# Mutating a nanobody against a TusA family sulfurtransferase

The target was a sulfurtransferase TusA family protein from Acetobacteraceae, or possibly one domain of it.

Target sequence: MLKSMSDQPDQQLDIRSETCPMTFVRTRLKLDRMAKGELLEVLYAGEEPARNLPKTATEQGHAVILHEEGRLIIRKG

The site was a mostly helical surface mixing hydrophobic, polar and charged side chains, and the binder was a 123-residue nanobody.

Starting design: DVQLVESGGGLVQPGGSLRLSCAASGRTSSIFFMGWFRQAPGKEREFIGAIEWDGSDTYYALSEYGRFTISRDNSKNTLYLQMNSLRPEDTAVYYCAAIVLLNPETGELKQYWGQGTLVTVSS

Here is the predicted structure of the unmutated complex.
């Protein structure tokens, strides 16, 4: 099965119904509350989160592990 | 509660500059982000950009190619929007918004809005 003990350690974040700034605000809030090394899956909609979320996560010291249309996986740094 | 009061709107010629201010009052210690939006007649409200209230990170909408700058006064609870090279399509009501972290334990957020300030760009 695709679930291991730590694959989704804290949360999956679904922000497909959100618009900026709530898209990056909620992502930032979730990451702030996660332990280093944990993975956050973010489901989003639209071009602006597609560009801004990876950029802001990287600027804040996290790693973008996967980025596909509407879906982002960020490892807490 | 947080109260937001925008100021600085008005009539400006194309190519001109204008600085908007947003004064925050009330329980401002809980503010997480502040930002600017605008709404032109007949259009949906558009995000301009935001700043982390206790940090220096700033976020801009993809449609703003460096003409607008968001800043804050560290000694005041005031957010600024500097607008340069203004065009007629920038005509809109500009809104200040604050995002407050109501409960750090649960992550509950609440968004507050100002009443808006009108910017008209016309000859």
């Amino acid at each position: 099965m695709l679930k291991s003990m730590s694959d989704q350690p804290d949360q999956q974040l679904d922000i497909r119904s959100e618009t900026c700034p709530m898209t990056f605000v909620r992502t930032r809030l979730k990451l702030d509350r996660m332990a280093k090394g944990e993975l956050l899956e973010v489901l989003y909609a639209g071009e602006e989160p597609a560009r801004n979320l990876p950029k802001t996560a990287t600027e804040q010291g996290h790693a973008v592990i996967l980025h596909e249309e509407g879906r982002l996986i960020i490892r807490k740094g | 509660d947080v109260q937001l009061v925008e100021s600085g709107g008005g009539l400006v010629q194309p190519g001109g500059s204008l600085r908007l201010s947003c004064a925050a009052s009330g329980r401002t210690s809980s503010i997480f982000f502040m930002g600017w939006f605008r709404q032109a007649p007949g259009k949906e409200r558009e995000f301009i950009g935001a700043i982390e209230w206790d940090g220096s990170d700033t976020y801009y909408a993809l449609s703003e190619y460096g003409r607008f700058t968001i800043s804050r006064d560290n000694s005041k609870n005031t957010l600024y929007l500097q607008m340069n090279s203004l065009r007629p399509e920038d005509t809109a009501v500009y809104y200040c918004a604050a995002i407050v972290l109501l409960n750090p334990e649960t992550g509950e957020l609440k968004q507050y809005w100002g009443q808006g300030t009108l910017v008209t760009v016309s000859s």

Residues are numbered sequentially along each chain, not by an antibody scheme. All structures and binding effects here were computed, and only experiments could confirm them.

At the start, binder Phe32 and Phe33 in CDR1, framework Phe37 and Phe47, and Ile99, Leu101 and Leu109 in CDR3 covered the target's hydrophobic Pro21, Met22, Phe24, Val25 and Leu29. CDR2 reached target Arg28, Thr56 and Gln60. Each step mutated the best design so far, the incumbent, and was compared with it.

## Step 1: E52W

E52W in CDR2 left the modelled interaction about as strong as before and was not kept. Glu52 had formed a salt bridge with target Arg28, whereas tryptophan lay against target Phe24, Val25 and Arg28. Binder Asp54 gained a salt bridge and Ser56 a hydrogen bond to that arginine, which may have compensated.

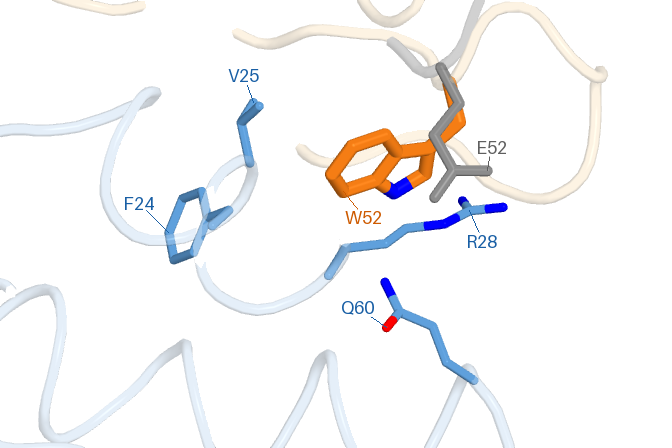
E52W, with the old side chain in gray, the new one in orange, and target Phe24, Val25, Arg28 and Gln60 in blue. These views use one predicted model apiece and draw its polar contacts as dashes; the text goes by what most predictions agree on, which may be fewer bonds.

## Step 2: L109Y

With L109Y in CDR3, the modelled interaction got weaker, and leucine stayed. Leu109 had nestled among target Met22, Arg26 and Leu29, but tyrosine held only Met22. A long, flat side chain with a polar tip probably suited this patch less than a compact, branched one.

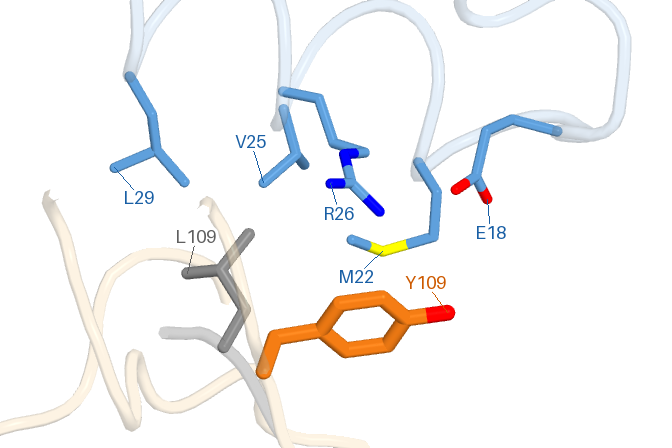
L109Y beside target Met22, Val25, Arg26 and Leu29.

## Step 3: G107W

The CDR3 mutation G107W weakened the modelled interaction and was dropped. Gly107 had only grazed target Leu29 and Arg33. The variant could not be placed reliably, so no contacts explained the loss, although tryptophan may have crowded the interface or strained the loop.

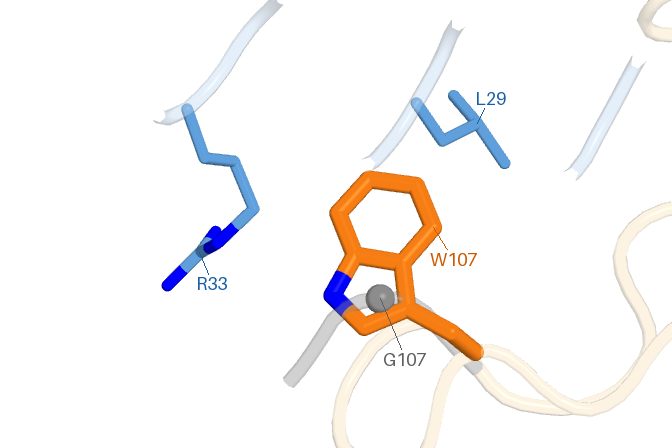
G107W with target Leu29 and Arg33.

## Step 4: E52D

E52D strengthened the modelled interaction and gave a new incumbent. Aspartate preserved the salt bridge from CDR2 to target Arg28, and binder framework Leu62 gained a backbone hydrogen bond to target Glu48. The shorter acid may have held the same charge pair with less flexibility, or let the binder settle more favorably.

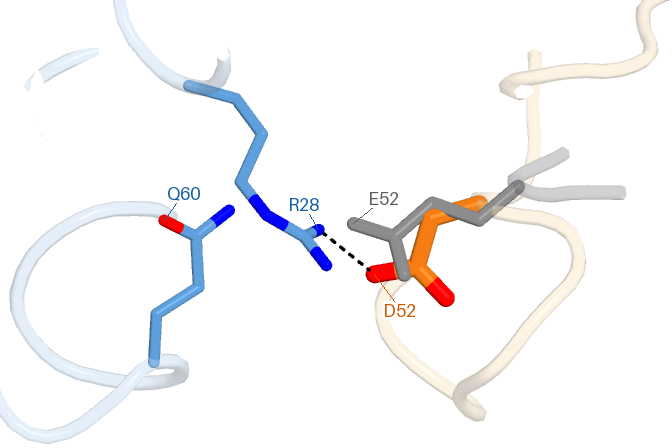
E52D near target Arg28 and Gln60.

## Step 5: Y59V/I99L/G107V

The modelled interaction grew weaker with Y59V/I99L/G107V, and the incumbent stood. In CDR2, Tyr59 had touched target Phe24 and Thr56 and hydrogen-bonded to Gln60; valine met Phe24 and Asn52 instead. In CDR3, Leu99 retained target Val25 but lost isoleucine's contact with Pro21 and Met22. Val107 touched target Leu29 but lacked the backbone hydrogen bond that the incumbent's Gly107 made to target Arg26.

Binder Phe47 and Ala50 also left target Phe24. Poorer hydrophobic coverage was a plausible cause, but no mutation could be singled out.

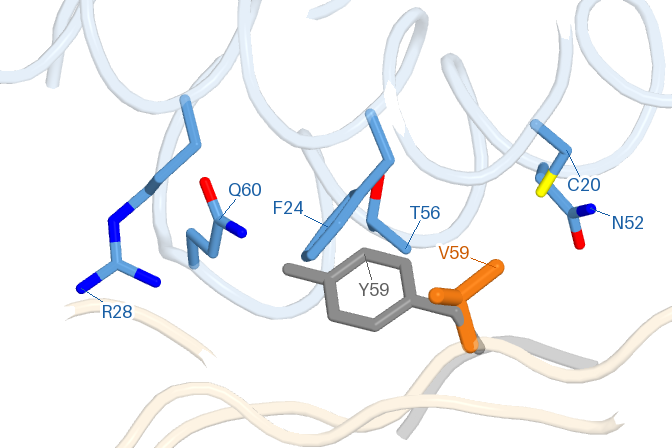
Y59V among target residues including Phe24, Asn52, Thr56 and Gln60.

## Step 6: S29F/D57S/Q111M

S29F/D57S/Q111M made the modelled interaction much stronger, and all three mutations were carried forward. CDR1 position 29 had no consistent target contact before or after. In CDR3, Gln111 had rested on target Met22, while methionine only brushed Pro21 and Met22.

CDR2 changed most. Asp57 had hardly reached target Gln60, but serine hydrogen-bonded to it and sat against target Phe24, Thr56 and Glu59. Binder Ser56 met Gln60, Thr58 gained a backbone hydrogen bond to target Glu59, and binder Tyr59 moved its hydrogen bond from target Gln60 to Thr23. Removing a negative charge near target Glu59 may have let the loop approach, though the mutations' separate contributions were unresolved.

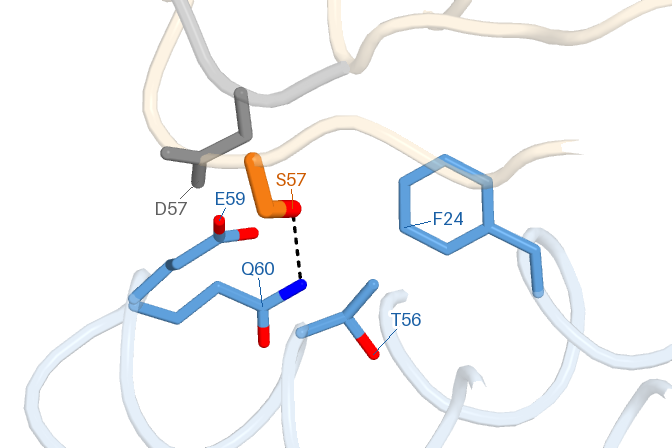
D57S with target Phe24, Thr56, Glu59 and Gln60.

## Step 7: A50L

A much weaker modelled interaction followed A50L in CDR2, so alanine remained. Ala50 had touched target Phe24, and leucine reached Pro21 too. However, binder Phe32 lost target Arg28, while binder Ser56 and Ser57 lost target Gln60 and Phe24, respectively. The added bulk seemed to displace other parts of the interface.

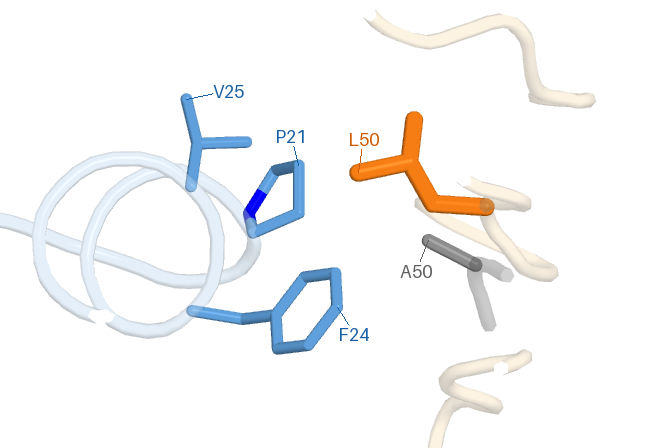
A50L against target Pro21, Phe24 and Val25.

## Step 8: I31R/G107E/M111Q

I31R/G107E/M111Q made little difference to the modelled interaction and was not adopted. In CDR1, neither Ile31 nor Arg31 engaged the target consistently. Glu107 kept the backbone hydrogen bond to target Arg26 and added packing and a salt bridge with Arg33, while Gln111, like methionine, only skimmed target Met22.

Binder Phe32 released target Val25, Arg28 and Leu29, as binder Phe33 picked up Leu29 and Trp53 picked up Arg28. Gains and losses may have cancelled.

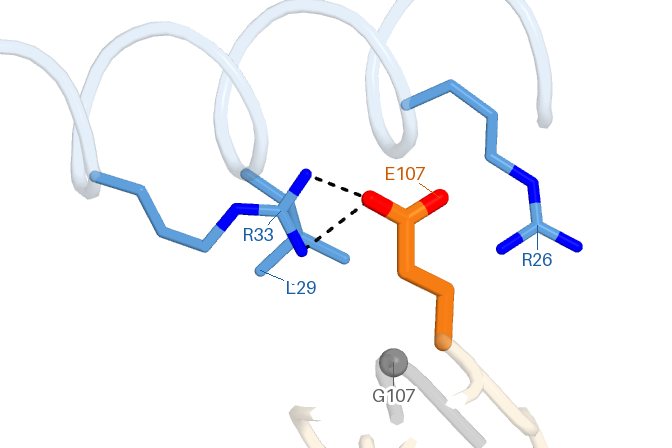
G107E alongside target Arg26, Leu29 and Arg33.

## Step 9: I51P/S57D/I99R

The modelled interaction weakened sharply with I51P/S57D/I99R, which was discarded. In the incumbent, Ile51 had brushed target Phe24, Ser57 had hydrogen-bonded to target Gln60, and Ile99 had covered target Val25. The variant had no dependable placement, so any explanation was conjecture. Proline could have distorted the CDR2 backbone, aspartate could have repelled target Glu59, and arginine would have brought charge to a hydrophobic patch.

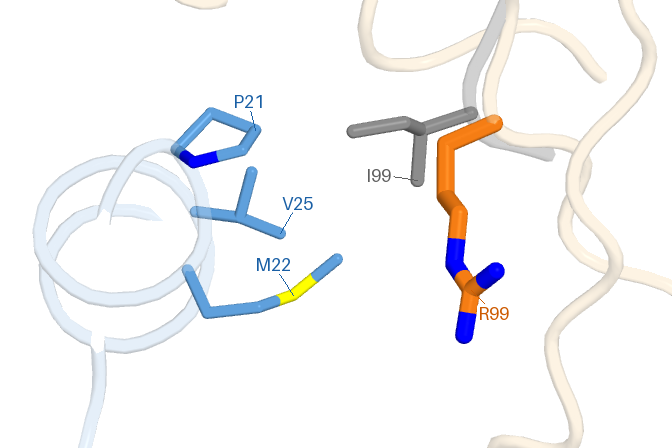
I99R, with the variant overlaid on the incumbent's pose, near target Pro21, Met22 and Val25.

## Step 10: Y59W

Y59W left the modelled interaction far weaker, and tyrosine was retained. Binder Tyr59 had hydrogen-bonded to target Thr23 while fitting among Phe24, Glu48, Asn52, Leu53 and Thr56. Tryptophan kept only Phe24 and Thr56, and binder Phe33 and Ala50 came off target Phe24. The larger ring, which lacks a hydroxyl, apparently could not occupy the same niche.

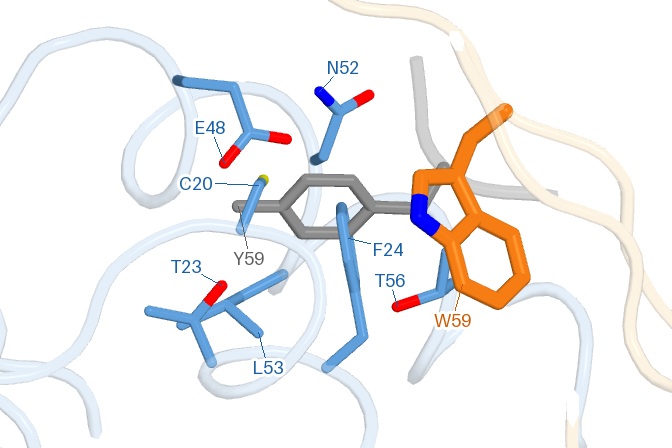
Y59W with target Thr23, Phe24, Glu48, Asn52, Leu53 and Thr56.

## Step 11: F32M

After F32M in CDR1, the modelled interaction was essentially unchanged, and the incumbent stayed. Phe32 had lain across target Val25, Arg28 and Leu29, whereas methionine found no lasting contact. Binder Phe33 and Trp53 took up target Leu29 and Arg28, respectively, suggesting that other aromatic residues could cover for the missing ring.

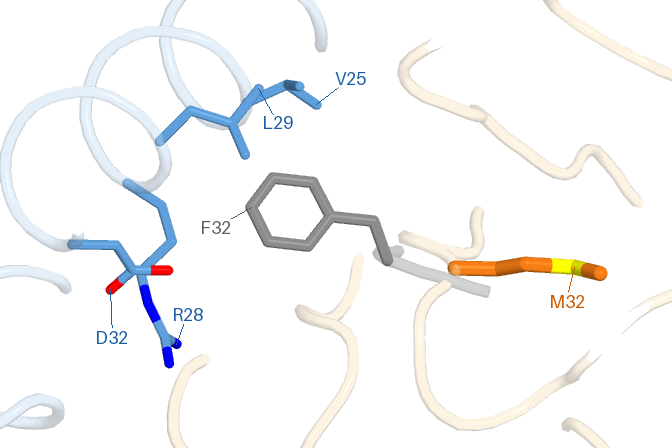
F32M near target Val25, Arg28, Leu29 and Asp32.

## Step 12: S57T

S57T produced a weaker modelled interaction and was set aside. Of serine's target partners, Phe24, Thr56, Glu59 and Gln60, threonine retained only Thr56. The hydrogen bonds from binder Thr58 to target Glu59 and from binder Tyr59 to target Thr23 also disappeared. An extra methyl group was probably enough to unsettle this close-fitting stretch of CDR2.

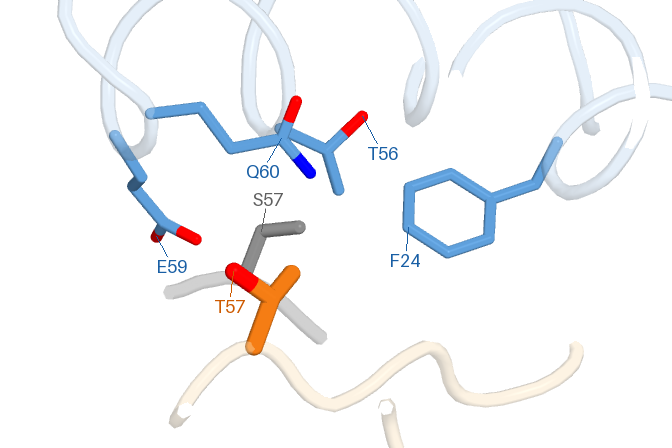
S57T beside target Phe24, Thr56, Glu59 and Gln60.

## Step 13: F32R

With F32R, the modelled interaction became much weaker, so Phe32 stayed. Arginine gave up the ring's contacts with target Val25, Arg28 and Leu29. Binder Tyr59 also lost target Leu53, although binder Glu105 gained a salt bridge to target Arg33. Methionine had shed the same ring contacts without penalty, so the likelier cost was a positive charge near target Arg28.

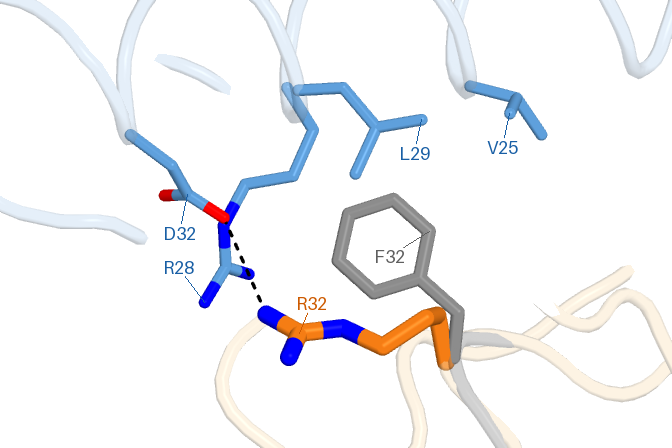
F32R with target Val25, Arg28, Leu29 and Asp32.

## Step 14: Y59H

Y59H weakened the modelled interaction and was not kept. Like tryptophan, histidine touched only target Phe24 and Thr56 and lost the hydrogen bond to Thr23. Binder Ser57 came away from target Phe24 and Thr56, and new hydrogen bonds from binder Asp52 and Ser56 did not make up the difference. Histidine probably lacked the reach to fill tyrosine's place.

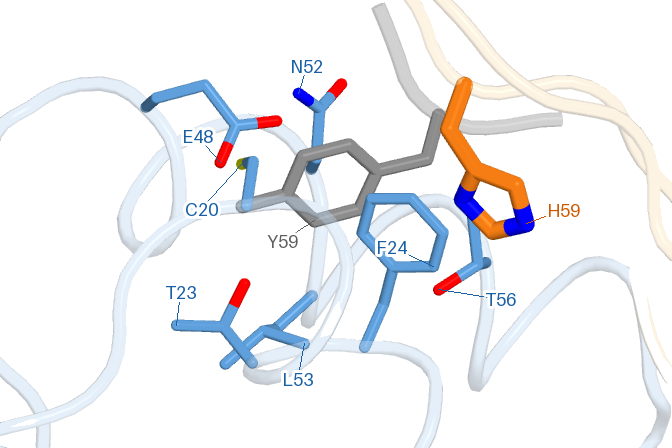
Y59H among target Thr23, Phe24, Glu48, Asn52, Leu53 and Thr56.

## Step 15: F32Y

The modelled interaction held roughly level with F32Y, leaving the incumbent in place. Tyrosine still touched target Leu29 and hydrogen-bonded to its backbone and to target Asp32, but lacked phenylalanine's packing against Val25 and Arg28. The polar gains appeared only to balance the lost packing.

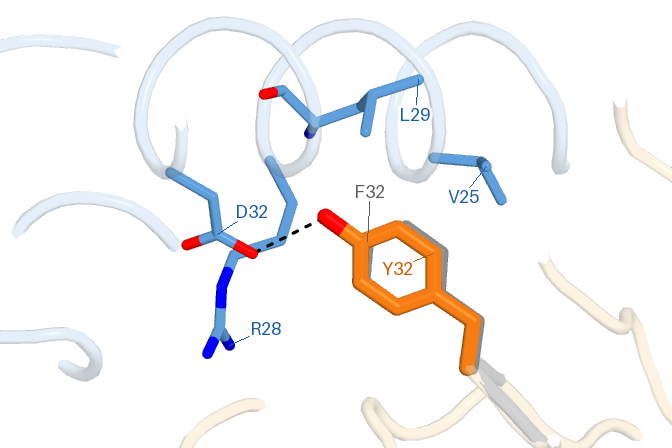
F32Y alongside target Val25, Arg28, Leu29 and Asp32.

## Step 16: I31R

I31R alone made the modelled interaction stronger and was carried forward. Neither side chain held a consistent target contact, so the effect was presumably indirect. Binder Phe32 withdrew from target Val25, Arg28 and Leu29, while binder Phe33 gained Leu29 and Trp53 gained target Arg28 and Asp32. A similar rearrangement had brought no net gain in step 8, suggesting that G107E/M111Q together had offset the benefit.

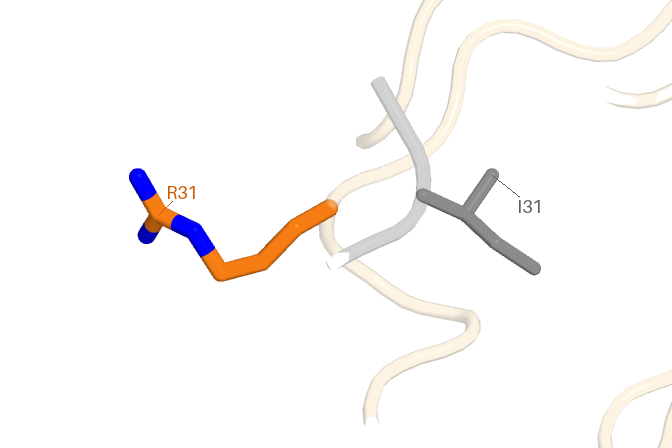
I31R, with no target residue close enough to be drawn.

## The resulting design

The best design carried S29F/I31R/E52D/D57S/Q111M. Its modelled interaction was much stronger than the starting design's, and its interface was predicted with confidence.

Final sequence: DVQLVESGGGLVQPGGSLRLSCAASGRTFSRFFMGWFRQAPGKEREFIGAIDWDGSSTYYALSEYGRFTISRDNSKNTLYLQMNSLRPEDTAVYYCAAIVLLNPETGELKMYWGQGTLVTVSS

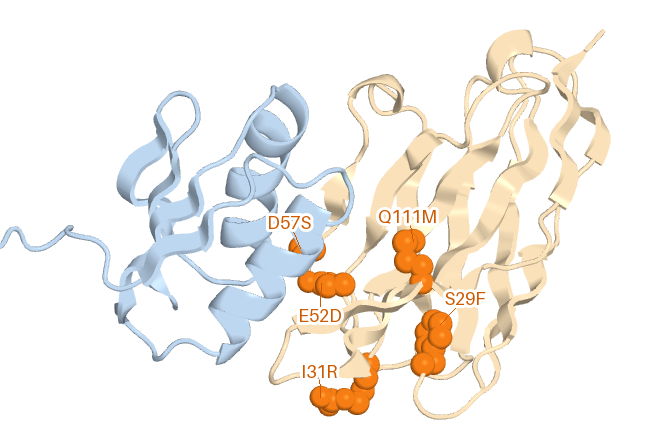
The whole complex, with the target in pale blue, the binder in pale orange, and side chains that differ from the start as orange spheres.

## What this target wants from a binder

The predictions favored a close-fitting CDR2 around target Phe24: small Ala50, the short acid Asp52 paired with target Arg28, small polar Ser57 beside target Glu59 and Gln60, and Tyr59 reaching target Thr23. They also favored keeping hydrophobic cover over target Pro21, Met22, Val25 and Leu29, supplied by binder Phe33, Phe37, Phe47, Ile99, Leu101 and Leu109, although only Leu109 was tested alone. In CDR1, Arg31 was preferred, apparently for indirect reasons, and position 32 tolerated phenylalanine, methionine or tyrosine.

The predictions argued against leucine at binder position 50, threonine at 57, tryptophan or histidine at 59, arginine at 32, tryptophan at 107 and tyrosine at 109. Proline at 51 and arginine at 99 were suspect only as part of a combination. Overall, the models favored side chains that preserved their neighbors' fit over those that simply added bulk.